Biochemist: The target is a bacterial winged helix-turn-helix transcriptional regulator.

Target sequence: MEELQRTEAQEEQLDRIFSALSDRTRRSILLAVSRKTCTVSELAEPHNMSLPAISKHLKILERAGLISKEKEGRIYRCNLKTEALSAATELIAYYKKFWESRFDALEAFMAGSDPDANAGAEAEAEAEAEDA

Starting minibinder: SLKEELRKMLRRFERIVEGREGDVAAAALSLAKRFLDRLEKISSDDLVAIIELMAEAYTDMDGIIDALERERQ

A model of the two together, with the target as the first chain:
């Protein structure tokens, strides 16, 4: 019950992290930044992207709390945030619990010992036989 | 470790769909095996790469589990 009633703030943070990590370009950027501090230009070159295009991705990563941008003179440098490890750990714990529950349900469903689903399956089987 | 935990979850998914008949079950098994192969190529210390793989895996598995459940209508 309480696990089904997550706070709005928790759900929003998880959504931002998930969204940020589900894009291939953003995952590549995050990996690069995790190894060293990078300028925006250094991130744009390997991806063959314009500076506005790469900056859009960086804003999404920054909003998710995964990177920070620091101005050094006229240049911005991107760093992995220390808090990113905490956010990642929380995301992993959330998905682990969710996956275990999903897998429990799937395993029971695949075994055909789901008592309530069998009633619905009987109705669907009747419809398929009529189609044949 | 984080890598080991993700491996356990992927192997459990693999076992659940292994040996099942149907195009969706075959796709699910292939998906699990591809993610396991990719995970083994990632260093246990590369937390960002592991989290990246996990997010991608979750998205793909969620969709294919829905398809498996719908297949049995």
């Amino acid at each position: 019950m309480e696990e089904l009633q997550r706070t709005e703030a928790q759900e929003e943070q998880l959504d931002r992290i998930f969204s940020a990590l589900s894009d291939r370009t953003r995952r590549s950027i995050l990996l690069a930044v995790s190894r060293k501090t990078c300028t925006v230009s250094e991130l744009a070159e390997p991806h063959n992207m314009s500076l506005p295009a790469i900056s859009k991705h960086l804003k999404i990563l920054e909003r998710a709390g995964l990177i920070s941008k620091e101005k050094e003179g006229r240049i911005y440098r991107c760093n992995l945030k220390t808090e990113a490890l905490s956010a990642a750990t929380e995301l992993i714990a959330y998905y682990k619990k969710f996956w275990e529950s999903r897998f429990d349900a799937l395993e029971a469903f695949m075994a055909g010992s789901d008592p309530d689903a069998n009633a619905g399956a009987e109705a669907e089987a009747e419809a398929e036989a009529e189609d044949a | 470790s984080l890598k080991e935990e993700l491996r356990k979850m992927l192997r459990r998914f693999e076992r659940i769909v292994e040996g099942r008949e149907g195009d969706v079950a075959a796709a699910a098994l292939s998906l699990a095996k591809r993610f396991l192969d990719r995970l083994e190529k990632i260093s246990s210390d590369d937390l960002v790469a592991i989290i990246e793989l996990m997010a991608e895996a979750y998205t793909d598995m969620d969709g294919i589990i829905d398809a498996l459940e719908r297949e049995r209508q």

Structural biologist: All structures and binding outcomes here are computational predictions, and none has been measured.

Biochemist: What does the first trial, A49V in the binder's third helix, do?

Structural biologist: Predicted affinity is about the same. Ala49 only grazes the target's Leu31, and valine finds no lasting contact, so its extra bulk seems to go unused. The starting design remains the parent.

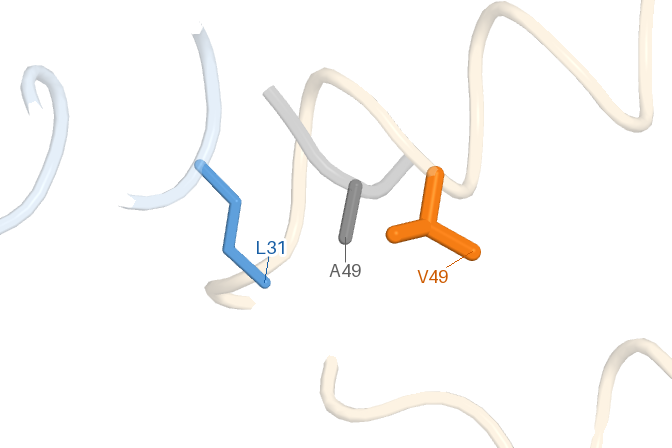
A49V beside the target's Leu31, with the old side chain gray, the new one orange and target residues blue. Here and below, any dashes link polar atoms that lie close in one sampled model; the text counts only contacts that most of the models share.

Biochemist: And A55T, further along that helix?

Structural biologist: Again, little predicted change. Ala55 rests against the target's Leu21, whereas threonine just brushes Tyr95. Elsewhere, binder Arg72 gains the target's Ser113 and binder Tyr58 loses Phe98, which may even out. The mutation is not kept.

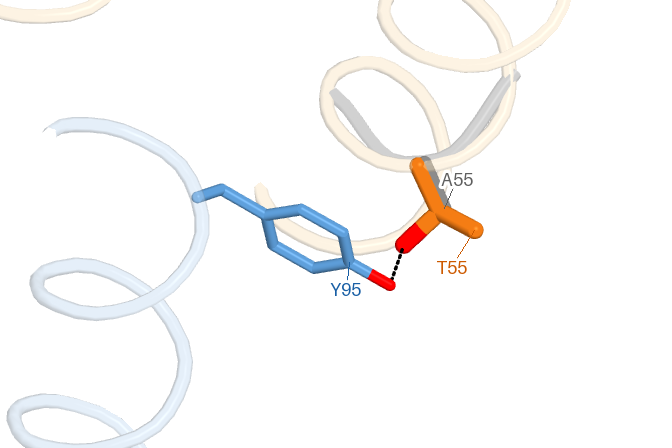
A55T with the target's Tyr95.

Biochemist: How does F13Y, in the first helix, fare?

Structural biologist: It is expected to be a weaker binder. Phe13 lies against the target's Phe103 and Leu106. The variant cannot be placed reliably, so I can only infer that a hydroxyl is unwelcome among these nonpolar side chains.

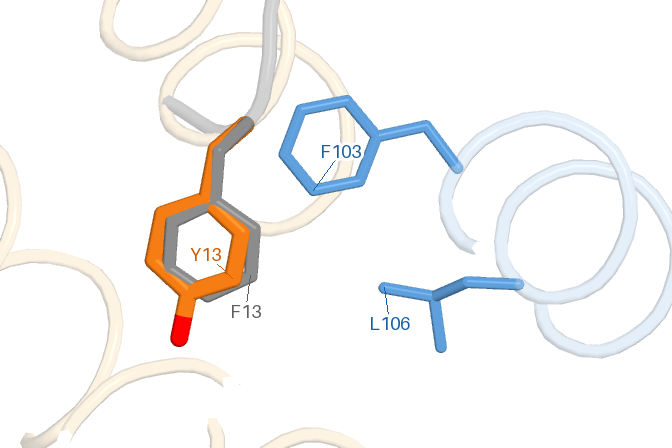
F13Y overlaid on the parent's pose, with the target's Phe103 and Leu106.

Biochemist: What about R12W/D62Q, in the first and third helices?

Structural biologist: That is a predicted loss, with no trustworthy pose. In the parent, Arg12 touches the target's Phe103 and forms salt bridges with Asp104 and Glu107, while Asp62 pairs with its Arg102. Both replacements remove a complementary charge, but their effects cannot be separated.

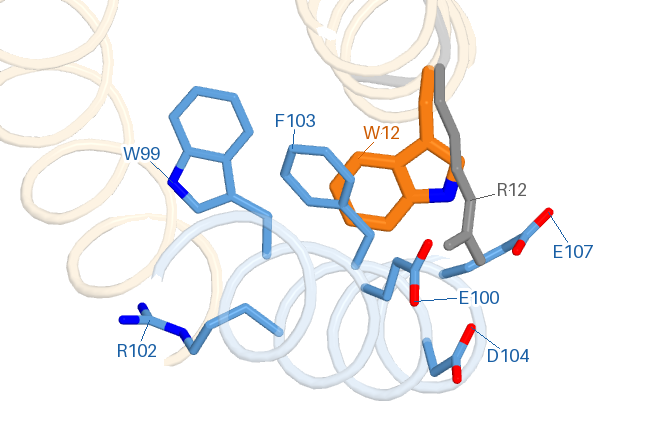
R12W overlaid on the parent's pose, near the target's Phe103, Asp104 and Glu107.

Biochemist: And L6A/E56P?

Structural biologist: The pair is predicted to impair binding, and the binder's placement becomes uncertain. Leu6, in the first helix, has no stable target contact, though it might support the fold. Glu56 forms a salt bridge with the target's Arg27, which proline cannot do, and proline may also strain the third helix.

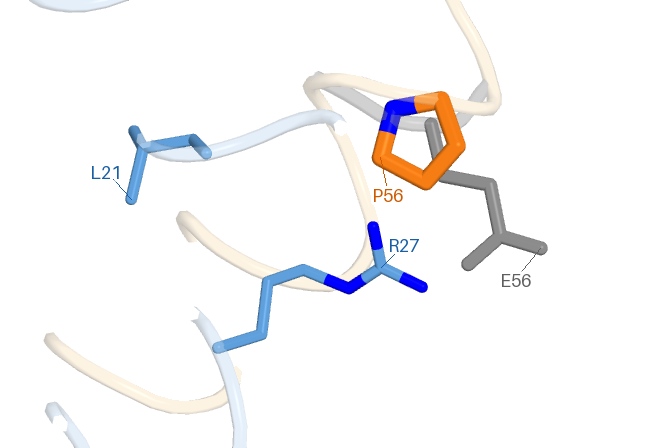
E56P overlaid on the parent's pose, with the target's Leu21 and Arg27.

Biochemist: What happens with Y58H, in the middle of the third helix?

Structural biologist: Predicted affinity is higher, and this becomes the parent. Tyr58 sits among the target's Phe18, Tyr95, Phe98 and Trp99. Histidine stays against Tyr95 and Phe98 and adds a hydrogen bond to Tyr94, so a smaller, polar ring may suit this aromatic cluster.

The binder also shifts. Its Asp45 pairs with the target's Arg24 and Arg27, and its Leu47 meets Leu21, while its Glu52 leaves Arg27 and its Val48 leaves Leu30. The benefit may therefore extend beyond the histidine's own contacts.

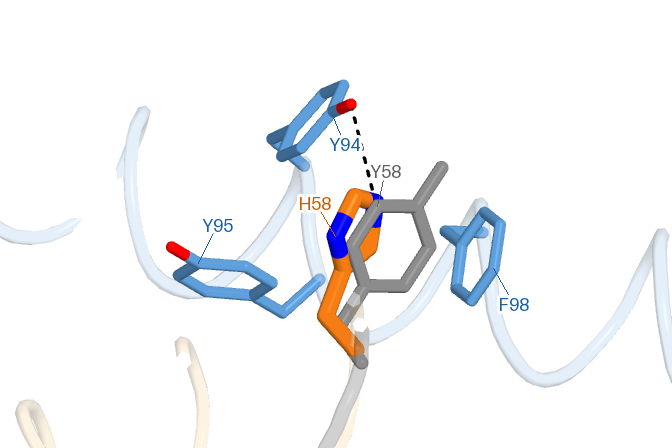
Y58H with the target's Tyr94, Tyr95 and Phe98.

Biochemist: On that parent, what does D62R do?

Structural biologist: It gives a predicted loss. Asp62 touches the target's Phe98 and holds Arg102 through a salt bridge and a backbone hydrogen bond. Arginine keeps only Phe98, and the binder's Met54 and Ile65 lose contact with Trp99 and Phe103, respectively. A positive charge probably sits poorly near Arg102.

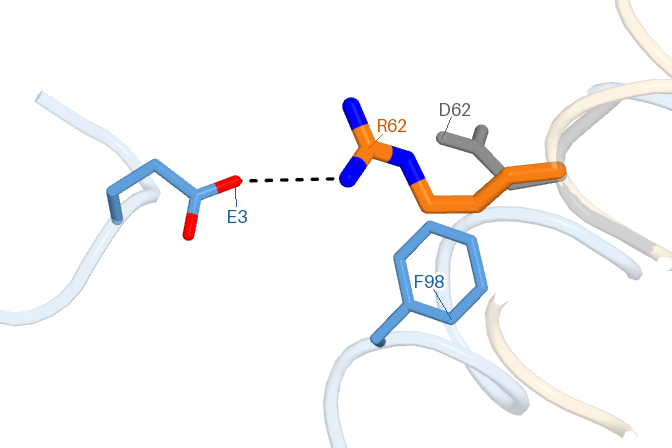
D62R with the target's Glu3 and Phe98.

Biochemist: How about E52V, earlier in the third helix?

Structural biologist: This is expected to be a stronger binder, and it is carried forward. Glu52 has no persistent partner in the parent, whereas valine lies against the target's Arg27, whose side chain offers a nonpolar stretch as well as a charge.

The pose moves again: binder Val48 settles onto the target's Leu30 and Leu31, and Asp46, in the preceding loop, pairs with Arg35. The contacts that binder Asp45 and Leu47 had gained disappear. Closer nonpolar packing here plausibly outweighs them.

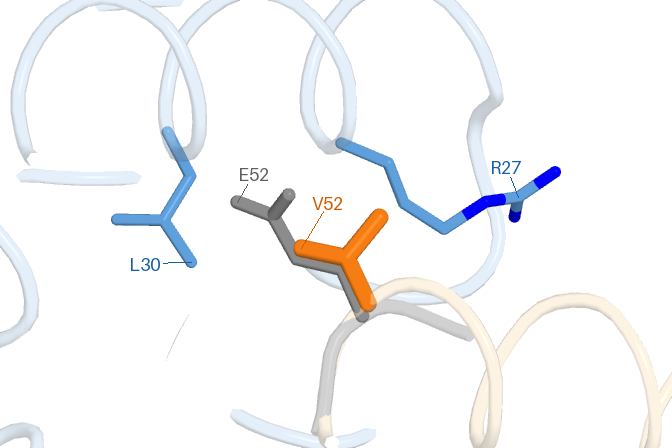
E52V with the target's Arg27 and Leu30.

Biochemist: What comes of L2F/I51D?

Structural biologist: Predicted affinity is lower. Phenylalanine at the start of the first helix keeps Leu2's contact with the target's Ile92 and adds Phe18. Ile51 lies on the target's Ala88 and Ile92, but aspartate ends up against Phe18 and near the like-charged Asp15. The binder's Val48 and Asp46 also lose the contacts just gained. I suspect the aspartate, though neither mutation appears alone.

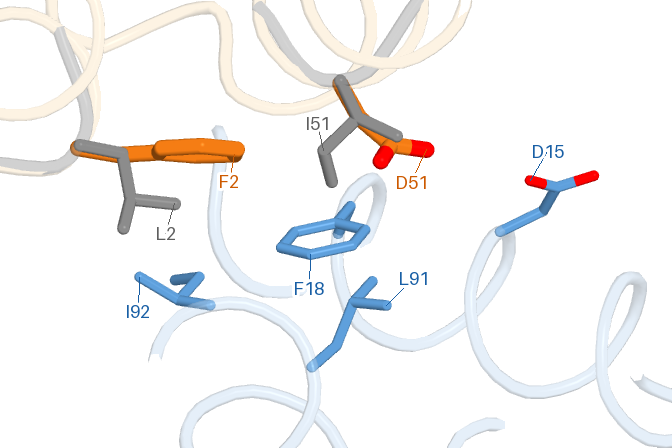
L2F/I51D with the target's Asp15, Phe18, Leu91 and Ile92.

Biochemist: And V52D?

Structural biologist: It is predicted to impair binding. Aspartate gives up valine's contact with the target's Arg27 and finds no regular partner. The binder shifts, with its Asp45 returning to Arg24 and Arg27, its Val48 leaving Leu30 and Leu31, and its Asp46 leaving Arg35. Both acidic residues at position 52 thus trail valine, suggesting that packing matters more here than charge.

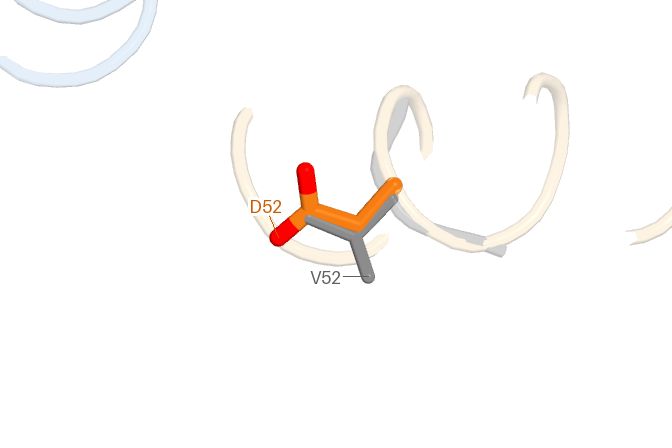
V52D, with no target residue close enough to be drawn.

Biochemist: Back in the first helix, what about M9I?

Structural biologist: Predicted binding is essentially unchanged, so the parent stays. Both side chains touch the target's Trp99 and Phe103, with isoleucine trading Glu100 for Lys96, and binder Met54 picks up Leu91. Either hydrophobic residue seems able to cover those rings.

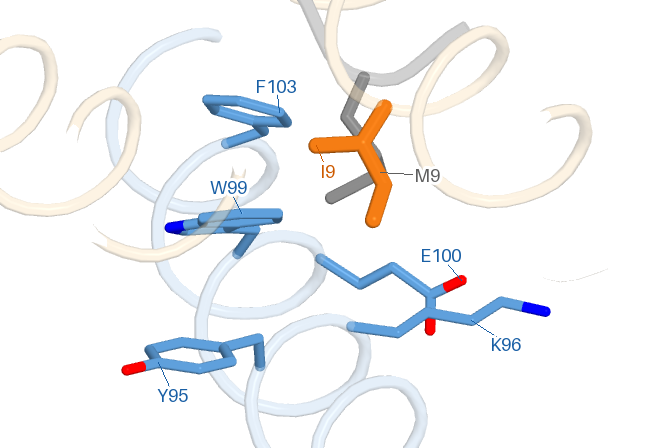
M9I with the target's Lys96, Trp99, Glu100 and Phe103.

Biochemist: What does G63P/R72F do in the third helix?

Structural biologist: There is no clear predicted gain or loss, and it is set aside. Neither glycine nor proline at 63 engages the target steadily. Phe72 keeps Arg72's contact with the target's Phe109 and adds Met110, while binder Leu68 reaches Leu106. Proline could offset that packing, but the contacts don't settle it.

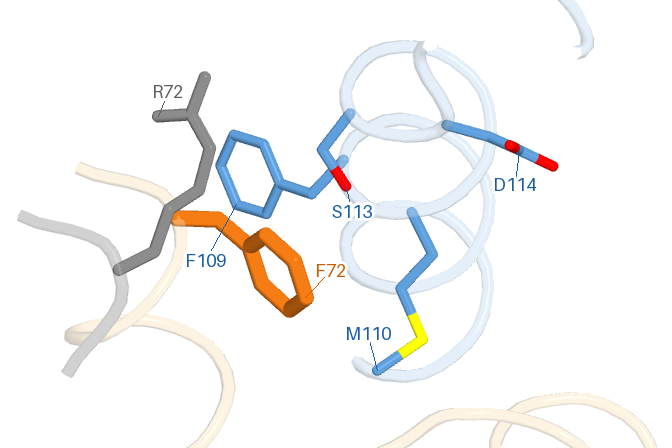
R72F with the target's Phe109, Met110, Ser113 and Asp114.

Biochemist: And R12F/M61K?

Structural biologist: Predicted affinity is far lower, and no dependable pose emerges. Phenylalanine cannot reproduce Arg12's salt bridges to the target's Asp104 and Glu107. Lysine puts a charge where Met61, in the third helix, lies against the target's Trp99 and Phe103. Either could be costly.

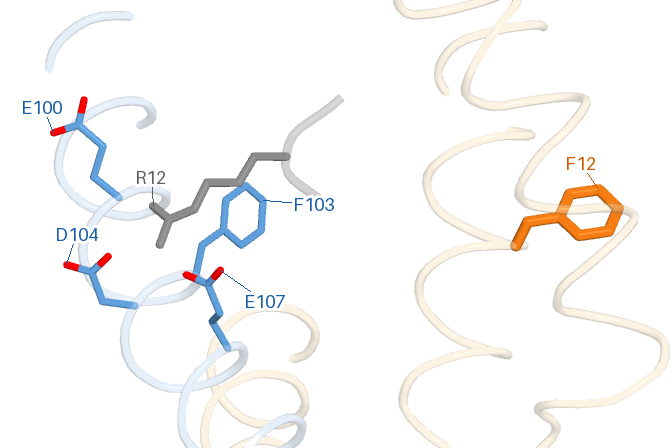
R12F overlaid on the parent's pose, with the target's Glu100, Phe103, Asp104 and Glu107.

Biochemist: How does I51M/I65V, both in the third helix, turn out?

Structural biologist: It is predicted to improve binding and becomes the parent. Where Ile51 touches the target's Ala88 and Ile92, the longer, flexible methionine reaches Leu21, Ala87, Ala88 and Leu91. Val65 keeps Ile65's contacts with the target's Arg102 and Leu106 but exchanges Phe103 for Trp99. Binder Asp62 also meets Trp99, while Val48 loses Leu31. The helix may fit more snugly, but the credit belongs to the pair.

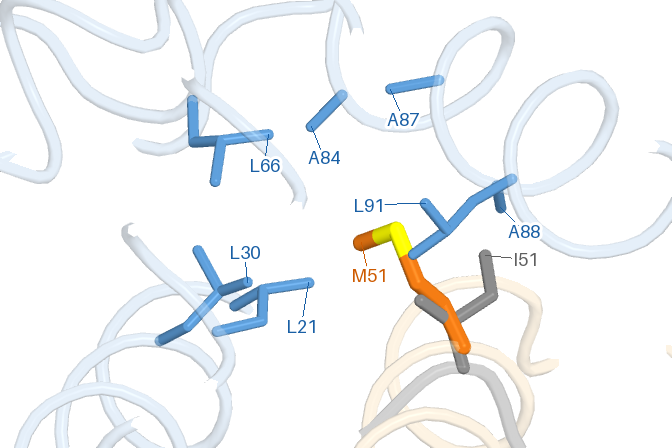
I51M with the target's Leu21, Ala87, Ala88 and Leu91.

Biochemist: What about F13L on the new parent?

Structural biologist: A predicted loss. Phe13 spans the target's Phe103 and Leu106, but leucine reaches only Phe103, and binder Met9 loses that ring. Together with the tyrosine result, this suggests the site favors a side chain that is both large and fully nonpolar.

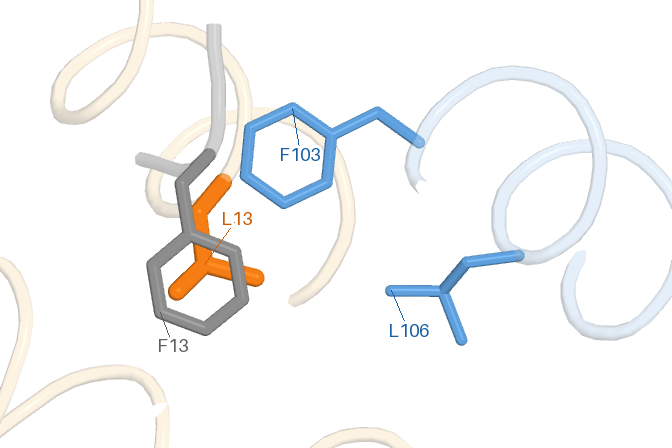
F13L with the target's Phe103 and Leu106.

Biochemist: And M61E?

Structural biologist: It is expected to be a much weaker binder, with no reliable placement. Met61 covers the target's Trp99 and Phe103, and burying a carboxylate there would probably be expensive. This single mutation also makes the earlier lysine more suspect, without clearing its partner, R12F.

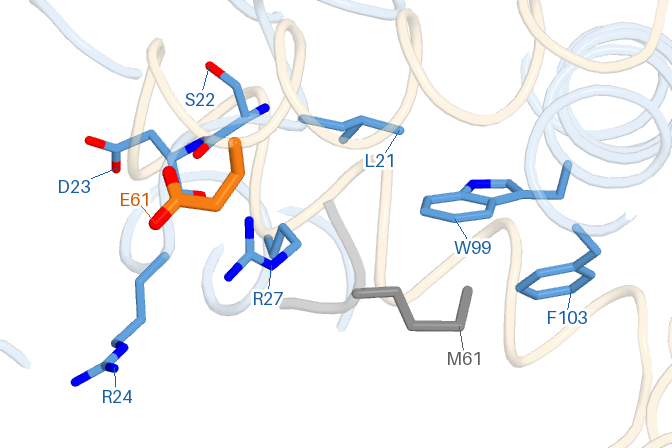
M61E overlaid on the parent's pose, with target residues including Trp99 and Phe103.

Biochemist: What happens with L2P/D62P?

Structural biologist: The predicted loss is large. Leu2 lies on the target's Ala88, Thr89 and Ile92, and Asp62 on Trp99. Pro2 holds none of these, and Pro62 merely skims Ser34 in a shifted pose, where binder Leu47 leaves Leu85 and Met51 leaves Ala87. Lost packing and helix distortion could both contribute.

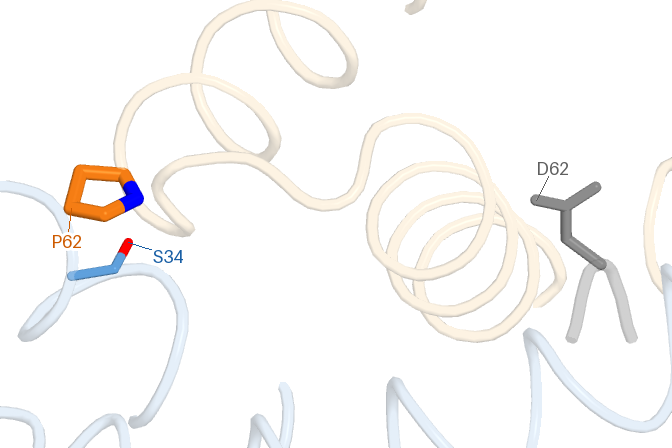
D62P with the target's Ser34.

Biochemist: And H58F/M61V?

Structural biologist: Predicted affinity is lower. Phenylalanine touches the same target rings as His58 now does, Phe18, Tyr95, Phe98 and Trp99, but lacks its hydrogen bond to Trp99. Val61 keeps Phe103 and loses Trp99. The binder's Leu6 and Leu10 gain Trp99 as its Asp62 and Val65 lose it, and Arg12 drops a hydrogen bond to the target's Glu100 backbone. The missing polar ring, the shorter side chain or both may be responsible.

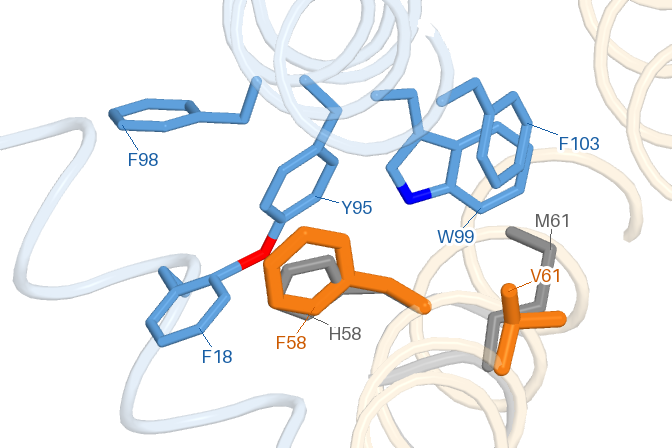
H58F/M61V with the target's Phe18, Tyr95, Phe98, Trp99 and Phe103.

Biochemist: Which design is best overall?

Structural biologist: The one carrying I51M/E52V/Y58H/I65V. Its predicted affinity is far higher than the starting design's, and its interface is modelled with confidence.

Final sequence: SLKEELRKMLRRFERIVEGREGDVAAAALSLAKRFLDRLEKISSDDLVAIMVLMAEAHTDMDGIVDALERERQ

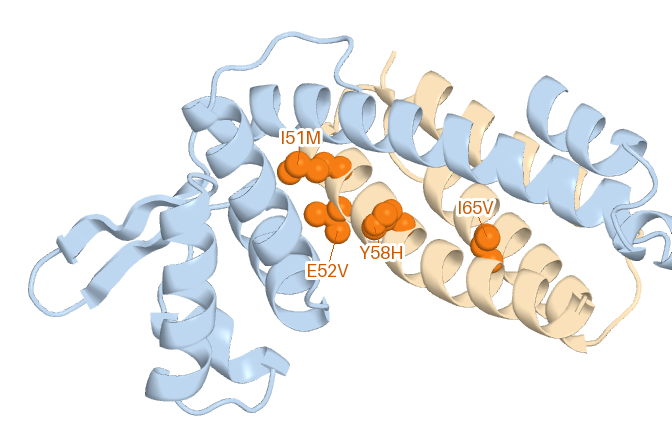
The final complex, with the target pale blue, the binder pale orange and the mutated side chains as orange spheres.

Biochemist: So what does this target want from a binder?

Structural biologist: The predictions favor nonpolar coverage from the first and third helices. Around the target's Trp99, Phe103 and Leu106, that means methionine or isoleucine at binder position 9, phenylalanine at 13 and methionine at 61, supported by Ile16. Histidine at 58 suits the aromatic cluster, offering both a ring and a hydrogen bond. Valine at 52 packs against the target's Arg27, and methionine at 51 reaches between Leu21 and Leu91, though it is favored only in combination with valine at 65.

Complementary charges border this surface: binder Arg12 faces the target's Asp104 and Glu107, Glu5 faces Lys96, Asp46 faces Arg35, and Asp66 and Glu69 face Arg102.

The predictions argue against acids at 52 or 61, arginine at 62, and tyrosine or leucine at 13. From paired mutations only, they also caution against replacing Arg12, adding charge at 51, or putting proline at positions that contact the target.